# Mutations in a minibinder against a TPR repeat protein from Ignavibacterium

The binder covered a largely helical surface of its target, a TPR repeat protein from Ignavibacterium, where aromatic and aliphatic side chains lay among polar and charged ones. All structures and binding outcomes described here were computed predictions, and none came from an assay.

Target sequence: MQALNGLKEFSLNDPAQKRKLAEFYNYKGVEQADEGNLMEALNYFNKALQIDPMCKEALFNRATIKADLGEFEEARKDFYKIGKINLQEKSDNPIQSFITNQTPKINFF

Starting binder, 76 residues: SGFVREAIIEIASSRSPATLAIRLERFRSLAEAYAKTKGDSPQARRANELFREIDETSDLKEGLALAIEAIAIPAE

This is the structural model for those sequences.
């Protein structure tokens, strides 16, 4: 029998709730980046991607910081993954290409 | 090939023009600095072609995607 961590694991079984939690961590990362705290921002983007590896906004923001730090090859990998996710989404749902983030966003500047 | 560029344009579509302008300026600056470190190389020449394309477009989303491509995709 696998141990469950109560409501945490139950909440994270819902894909919509996982996406919302990942979006929250992405927003926290943007907040830290806007304050100039790049390493803390990376920590939050990594958390977002641990929860939802398909979070394109967190990938974009992590790639941005990596590029700013001169880590161009690592930034390229994150940008490339965004493209692969987009291709997979179109292959799985050809009509669904209008997922939108309606909240105004601060991309750490 | 072009699927990364298309995906970046889609992400950029949710951004304000002010945000896109700031991002474009920043990524272009980084890409130009990176290209200078490469000297006269295929990668530097490709980056300079992309910079010309950025100057020719008024679409900030496309400009940003081109700047990111100049950083990330090496010339083959």
């Amino acid at each position: 029998m696998q141990a469950l961590n109560g409501l945490k694991e139950f909440s994270l079984n819902d894909p919509a709730q996982k996406r919302k939690l990942a979006e929250f961590y992405n927003y926290k990362g943007v907040e830290q980046a806007d304050e100039g705290n790049l390493m803390e921002a990376l920590n939050y983007f990594n958390k977002a991607l641990q929860i939802d590896p398909m979070c394109k906004e967190a990938l974009f923001n992590r790639a941005t910081i990596k590029a700013d730090l001169g880590e161009f090859e690592e930034a390229r990998k994150d940008f490339y993954k965004i493209g692969k996710i987009n291709l997979q989404e179109k292959s799985d749902n050809p009509i669904q290409s209008f997922i939108t983030n309606q909240t105004p966003k601060i991309n750490f500047f | 090939s072009g699927f990364v560029r298309e995906a970046i344009i889609e992400i950029a579509s949710s951004r304000s023009p002010a945000t896109l302008a700031i991002r474009l300026e920043r990524f272009r600056s980084l890409a130009e600095a990176y290209a200078k470190t490469k000297g006269d190389s295929p990668q530097a020449r490709r980056a300079n072609e992309l910079f010309r394309e950025i100057d020719e477009t008024s679409d900030l989303k496309e400009g940003l995607a081109l700047a990111i491509e100049a950083i990330a995709i090496p010339a083959e």

In the starting model, the binder's first helix laid A7, I8 and I11 across a patch that included target F60, F79 and I82. Its second helix set F27 against target T64 and F79, while its fourth brought I68, I71 and A72 to target F60, F72, R76 and F79. Each round mutated the reference, meaning the best design so far, and was compared with it.

Round 1. L30K was predicted to diminish affinity. Leucine in the second helix had rested against target A67, whereas lysine only grazed target F72. The binder shifted, bringing its F27 onto target A67 but taking its I8 and I68 off target F60. A charged side chain probably suited this nonpolar spot less well.

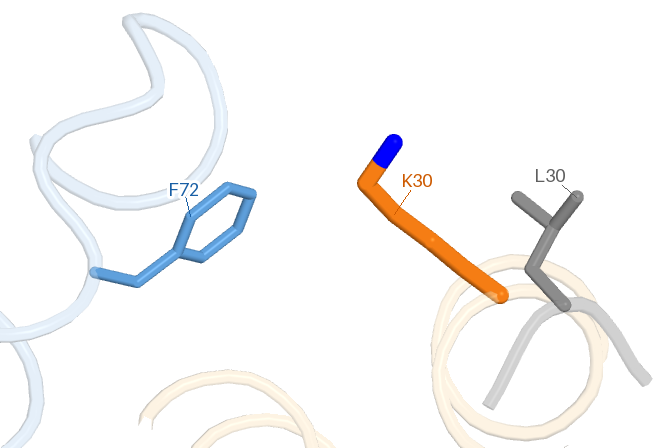
L30K near target F72, with the old binder laid onto the new pose; the old side chain is gray, the new one orange and target residues blue. Only one of the repeated predictions is pictured each time, with dashes for its possible hydrogen bonds; the text follows the consensus of the predictions, so the two can differ.

Round 2. F27Y came out behind the reference in predicted binding. Phenylalanine in the second helix had packed against target T64 and F79. Tyrosine stayed on T64 and hydrogen-bonded to it but lost F79, and binder R15 gained contact with target F109. The new bond may not have repaid the cost of burying a hydroxyl.

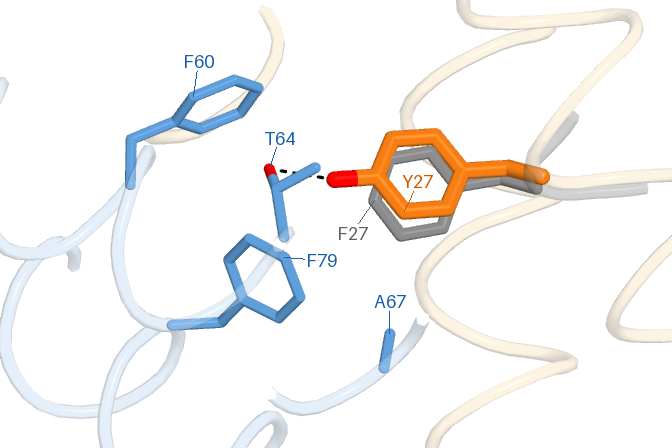
F27Y with target F60, T64, A67 and F79.

Round 3. Given R23Q/I68W, the binder was expected to bind far worse. In the second helix, position 23 traded packing on target F108 for a hydrogen bond to the backbone of target I106. In the fourth, tryptophan kept target F79 but met T64 instead of F60. The pose moved, separating binder I11 from target F60 and binder E10 from target K90. The bulky indole may have displaced the binder, although neither mutation was tested alone.

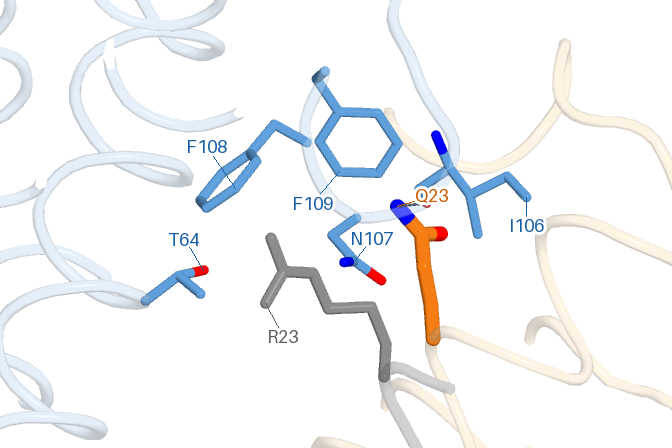
R23Q with target T64, I106, N107, F108 and F109.

Round 4. With L30R, the modelled complex was looser than with the reference. Like lysine, arginine gave up target A67 and merely brushed target F72. The binder shifted again, and its I11 lost target F60. Together, the two substitutions suggested that a long, positively charged side chain fitted poorly here.

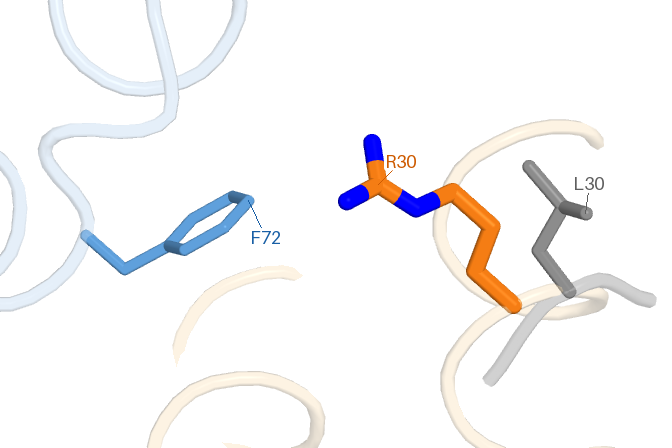
L30R near target F72, with the old binder laid onto the new pose.

Round 5. For R26Y/I68Y, binding was expected to be far weaker. Binder R26, in the second helix, had formed a salt bridge with target D68, and binder I68 had lain against target F60 and F79. The variant could not be placed reliably on the target. Removal of the charge, a hydroxyl introduced among aromatic rings, or both could have been responsible.

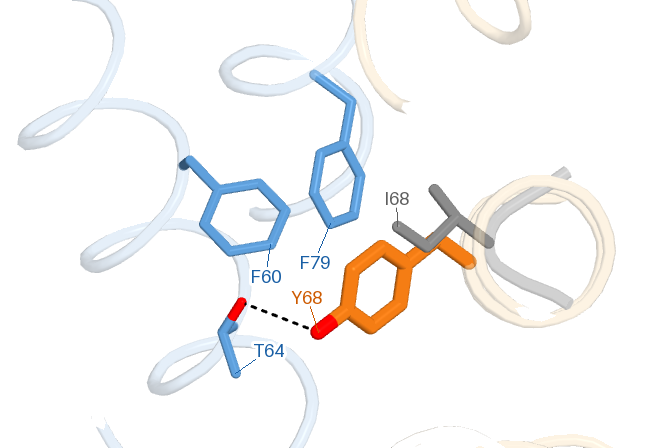
I68Y with target F60, T64 and F79.

Round 6. The E6D variant was predicted to be about as good a binder as the reference. Glutamate in the first helix had formed a salt bridge with target K90, while the shorter aspartate made no lasting contact. That bridge therefore seemed to contribute little, as is common for ion pairs exposed to water. The mutation was not kept.

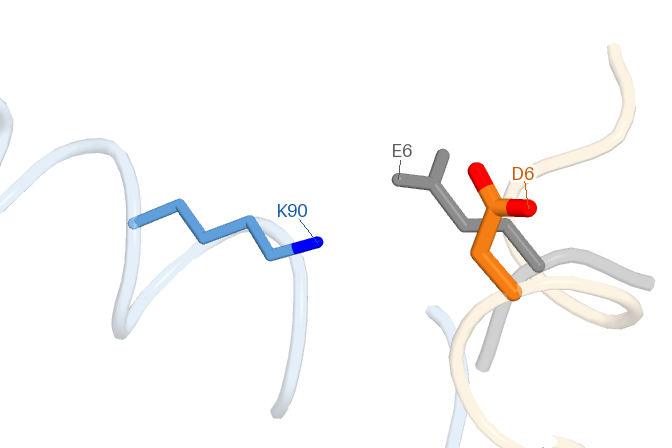
E6D with target K90.

Round 7. I11K sharply diminished predicted affinity. Isoleucine in the first helix had nestled against target K56, F60 and I82, and with lysine no dependable binding mode emerged. The likely cause was a positive charge placed against two hydrophobic residues and beside the target's own lysine.

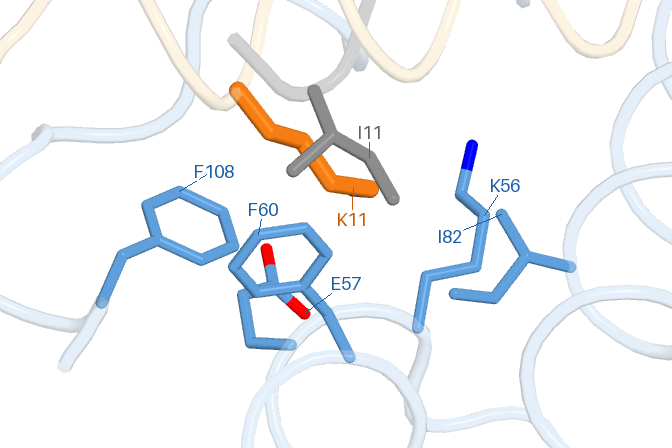
I11K with target K56, E57, F60, I82 and F108.

Round 8. A72Y/I73Q fell far behind the reference in computed binding. Binder A72, at the end of the fourth helix, had sat against target R76, which binder I73 in the following loop touched only lightly. The variant's placement was uncertain. Tyrosine may have been too large for the alanine's space, but its effect could not be separated from the glutamine's.

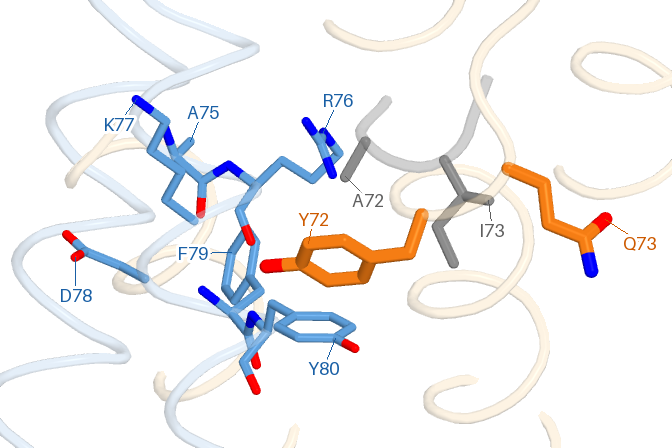
A72Y/I73Q laid onto the earlier design's pose, with target residues including R76, F79 and Y80.

Round 9. Given I68H, the binder was predicted to bind much worse. Isoleucine had supplied a hydrocarbon surface to target F60 and F79, and the histidine variant found no convincing pose. Histidine's polar ring nitrogens probably made it a poor partner for the two phenylalanines.

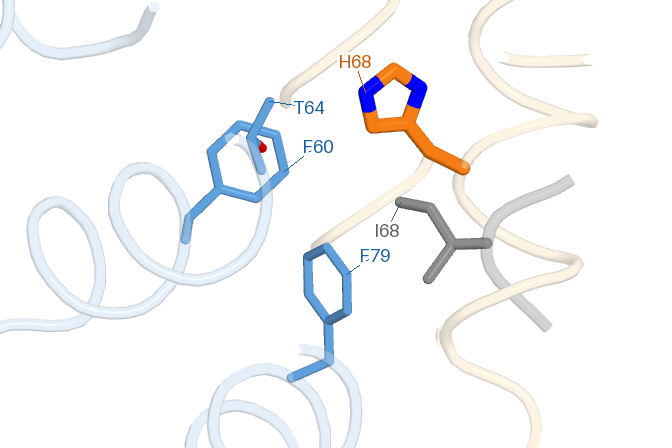
I68H with target F60, T64 and F79.

Round 10. The complex bearing F27R was computed to be far looser. Phenylalanine had covered target T64 and F79, whereas the arginine variant was modelled too uncertainly to assign contacts. Alongside the milder loss with tyrosine, this suggested that the position disfavored polarity, and charge especially.

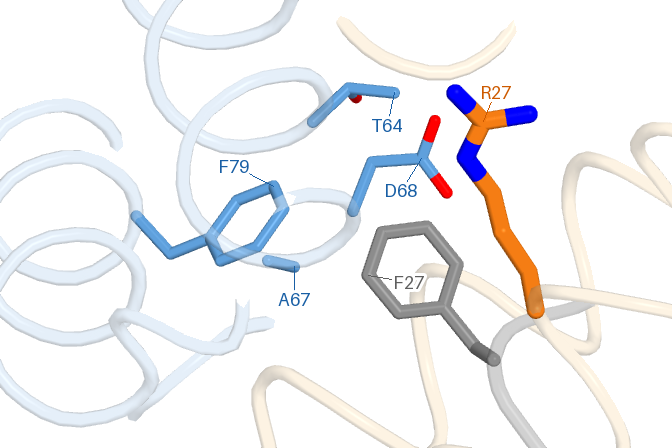
F27R with target T64, A67, D68 and F79.

Round 11. For R23L, binding was expected to be stronger than the reference's. Arginine in the second helix had leaned on target F108, while leucine made only glancing contact with target F60. The contacts did not explain the gain, though removing a charge near aromatic residues may have helped. R23L was carried forward in the new reference.

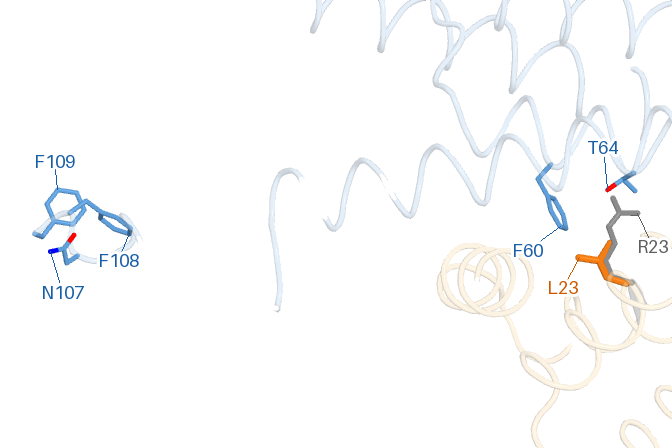
R23L with target F60, T64, N107, F108 and F109.

Round 12. The S1D/V4D variant, set against the R23L reference, was a stronger binder in the predictions. Both positions lay in the binder's opening loop. Position 1 had no stable contact before or after, while position 4 moved from target Y80 to G83. Binder I8 gained target I82, binder I71 gained target A67, and the backbone of binder A72 formed a hydrogen bond to target Y80, although binder F3 and A7 lost some packing. The helices may have seated better, but neither mutation could be credited alone. Both were carried forward.

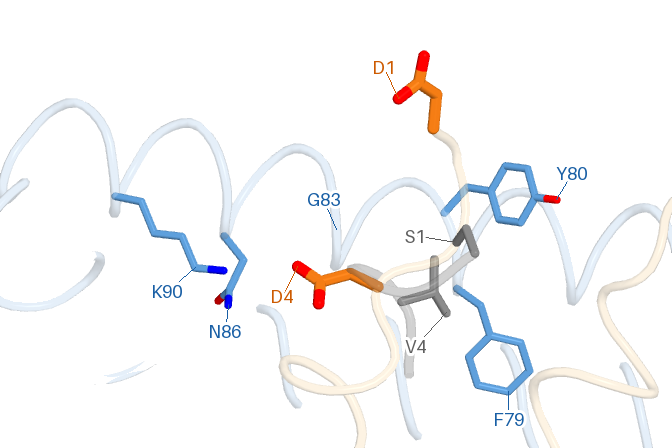
S1D/V4D with target F79, Y80, G83, N86 and K90.

Round 13. A72E was predicted to diminish affinity greatly. Alanine had combined packing against target R76 with the backbone hydrogen bond to target Y80. Glutamate lay against target R76 and F79 and bonded to the backbone of R76, without forming a salt bridge. The bond to Y80 disappeared, as did the contacts of binder R15, Y34 and I71 with target F60, E73 and A67, respectively. Accommodating the longer side chain apparently disturbed the wider interface.

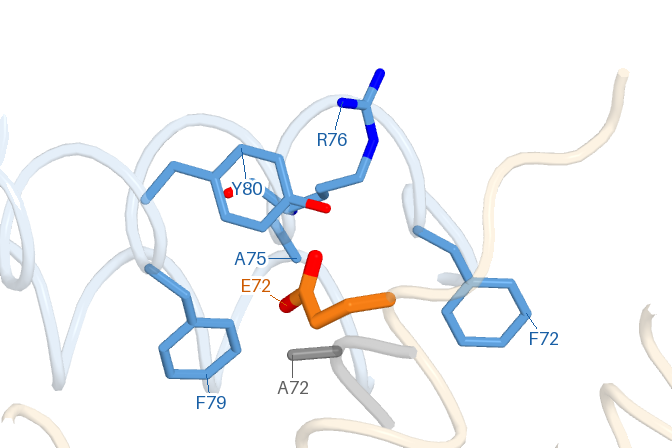
A72E with target F72, A75, R76, F79 and Y80.

Round 14. A72L came out far behind the reference in modelled binding. Leucine kept the backbone bond to target Y80 and packed against target R76, F79 and Y80. However, binder Y34, I71 and P74 lost their respective contacts with target E73, A67 and R76. Since charged and nonpolar replacements both fared badly, size seemed to be the difficulty.

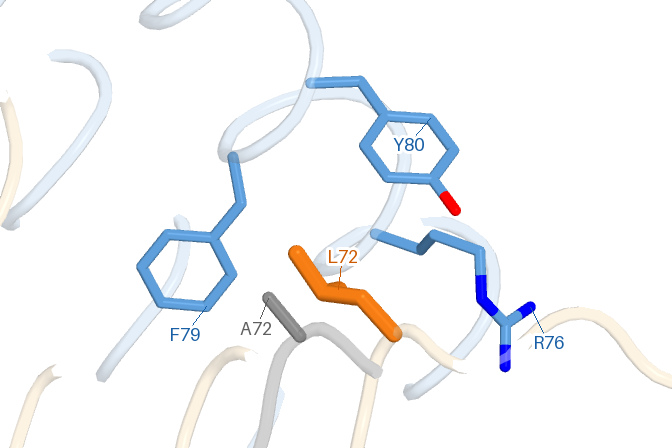
A72L with target R76, F79 and Y80.

Round 15. Given L30G/A72G, the binder was expected to bind far worse. Binder L30 had by then only skimmed target A67, D68 and F72, and glycine retained just a light touch on F72. Position 72 exchanged its packing and its bond to target Y80 for a backbone bond to target R76. Binder I8, I68 and I71 also lost packing, though binder S14 and L23 gained some. Glycine offers little surface and tends to destabilize helices, so either mutation could have contributed.

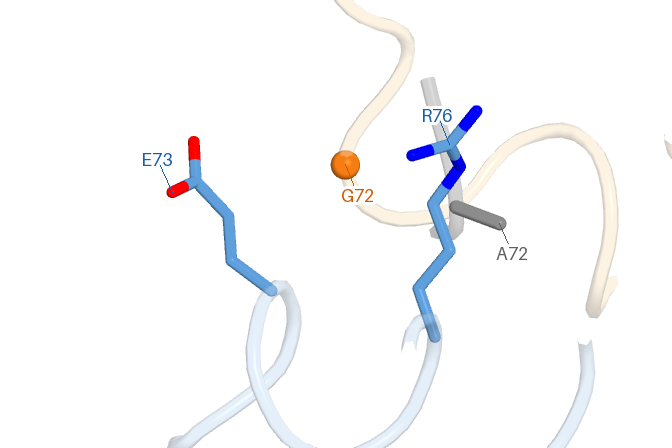
A72G with target E73 and R76, the old binder laid onto the new pose.

Round 16. With I8K, the predicted complex was much looser. Isoleucine in the first helix had rested on target I82, and the lysine variant had no well-defined position on the target. As at binder position 11, a charge directed toward this hydrophobic patch was the probable cause.

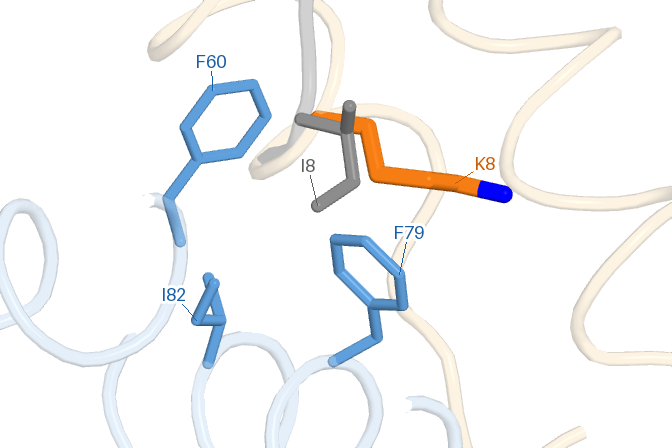
I8K laid onto the earlier design's pose, with target F60, F79 and I82.

Round 17. For I68F, computed binding was stronger than the reference's. Phenylalanine preserved isoleucine's contacts with target F60 and F79 and added target T64. Binder L23 also reached target F109, and binder F27 reached target D68. The ring probably filled the site more fully, without the polarity of histidine or tyrosine or the bulk of tryptophan, although the last two had been tried only alongside other mutations. I68F was carried forward.

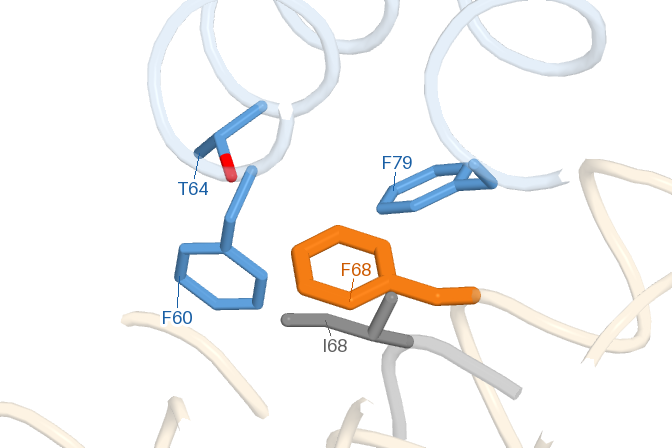
I68F with target F60, T64 and F79.

Round 18. The A7V variant was predicted to be roughly equivalent to the reference. Alanine in the first helix had touched target N86, and valine added target I82, while binder L23 lost target F109. The site seemed to accept a slightly larger side chain without net benefit, and the reference was unchanged.

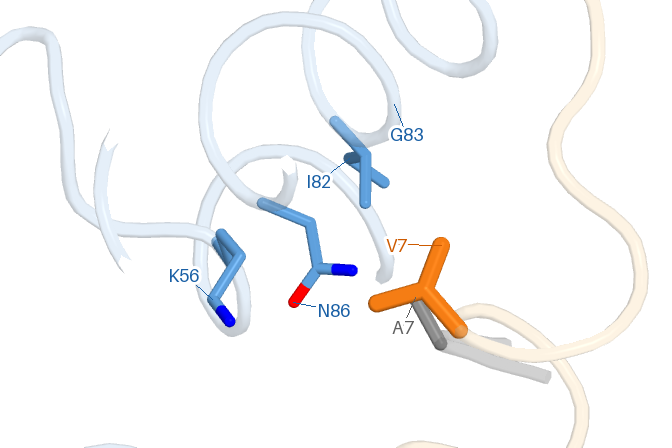
A7V with target K56, I82, G83 and N86.

Round 19. I71E severely diminished computed affinity. Isoleucine in the fourth helix had spanned target A67 and F72, and no trustworthy pose was obtained with glutamate. A carboxylate would presumably have had to shed water against side chains that offered it no hydrogen bonds.

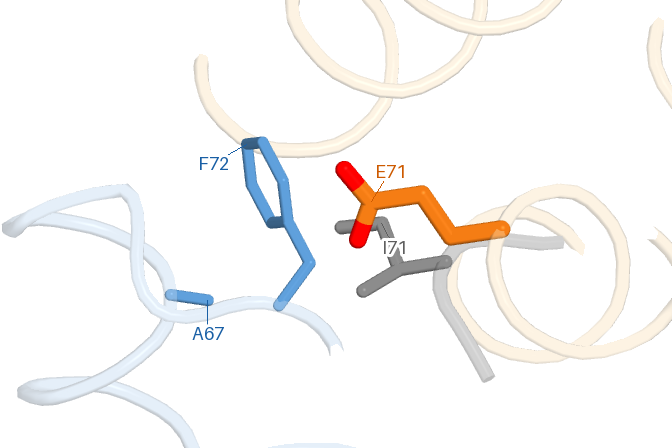
I71E with target A67 and F72.

The best design overall carried S1D/V4D/R23L/I68F. It had a confidently modelled interface and was predicted to bind far better than the starting binder.

Final binder: DGFDREAIIEIASSRSPATLAILLERFRSLAEAYAKTKGDSPQARRANELFREIDETSDLKEGLALAFEAIAIPAE

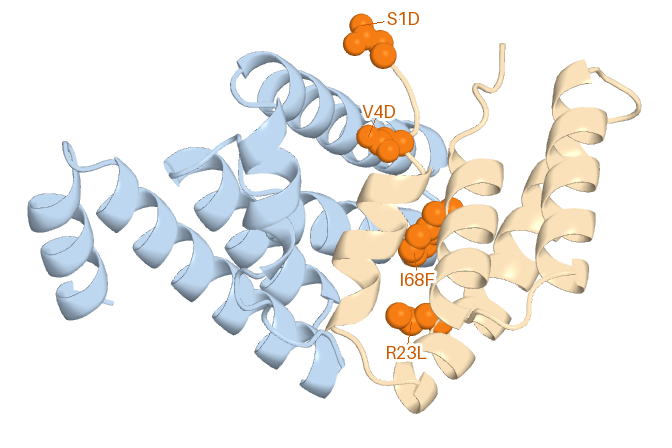
The whole final complex, with the target pale blue, the binder pale orange and side chains that differ from the start as orange spheres.

The predictions favored a binder that met the target's hydrophobic surface with nonpolar side chains. In the final model, binder I8 and I11 together covered target F60, F79 and I82, binder F27 lay on target T64, A67 and D68, and binder I71 covered target A67 and F72. Phenylalanine was the best residue tried at binder position 68, facing target F60, T64 and F79. Position 72 favored alanine, small enough to sit against target R76 while its backbone bonded to target Y80.

Around this core, the predictions preferred leucine to arginine at binder positions 23 and 30, and favored the aspartates at 1 and 4 as a pair. Conservative changes at 6 and 7 made little difference. Binder R26 retained its salt bridge to target D68, although its value was never isolated. The changes predicted to be worth avoiding were charge at binder positions 8, 11, 27, 30 and 71, polar rings at 27 and 68, and larger side chains at 72, even where these added local contacts.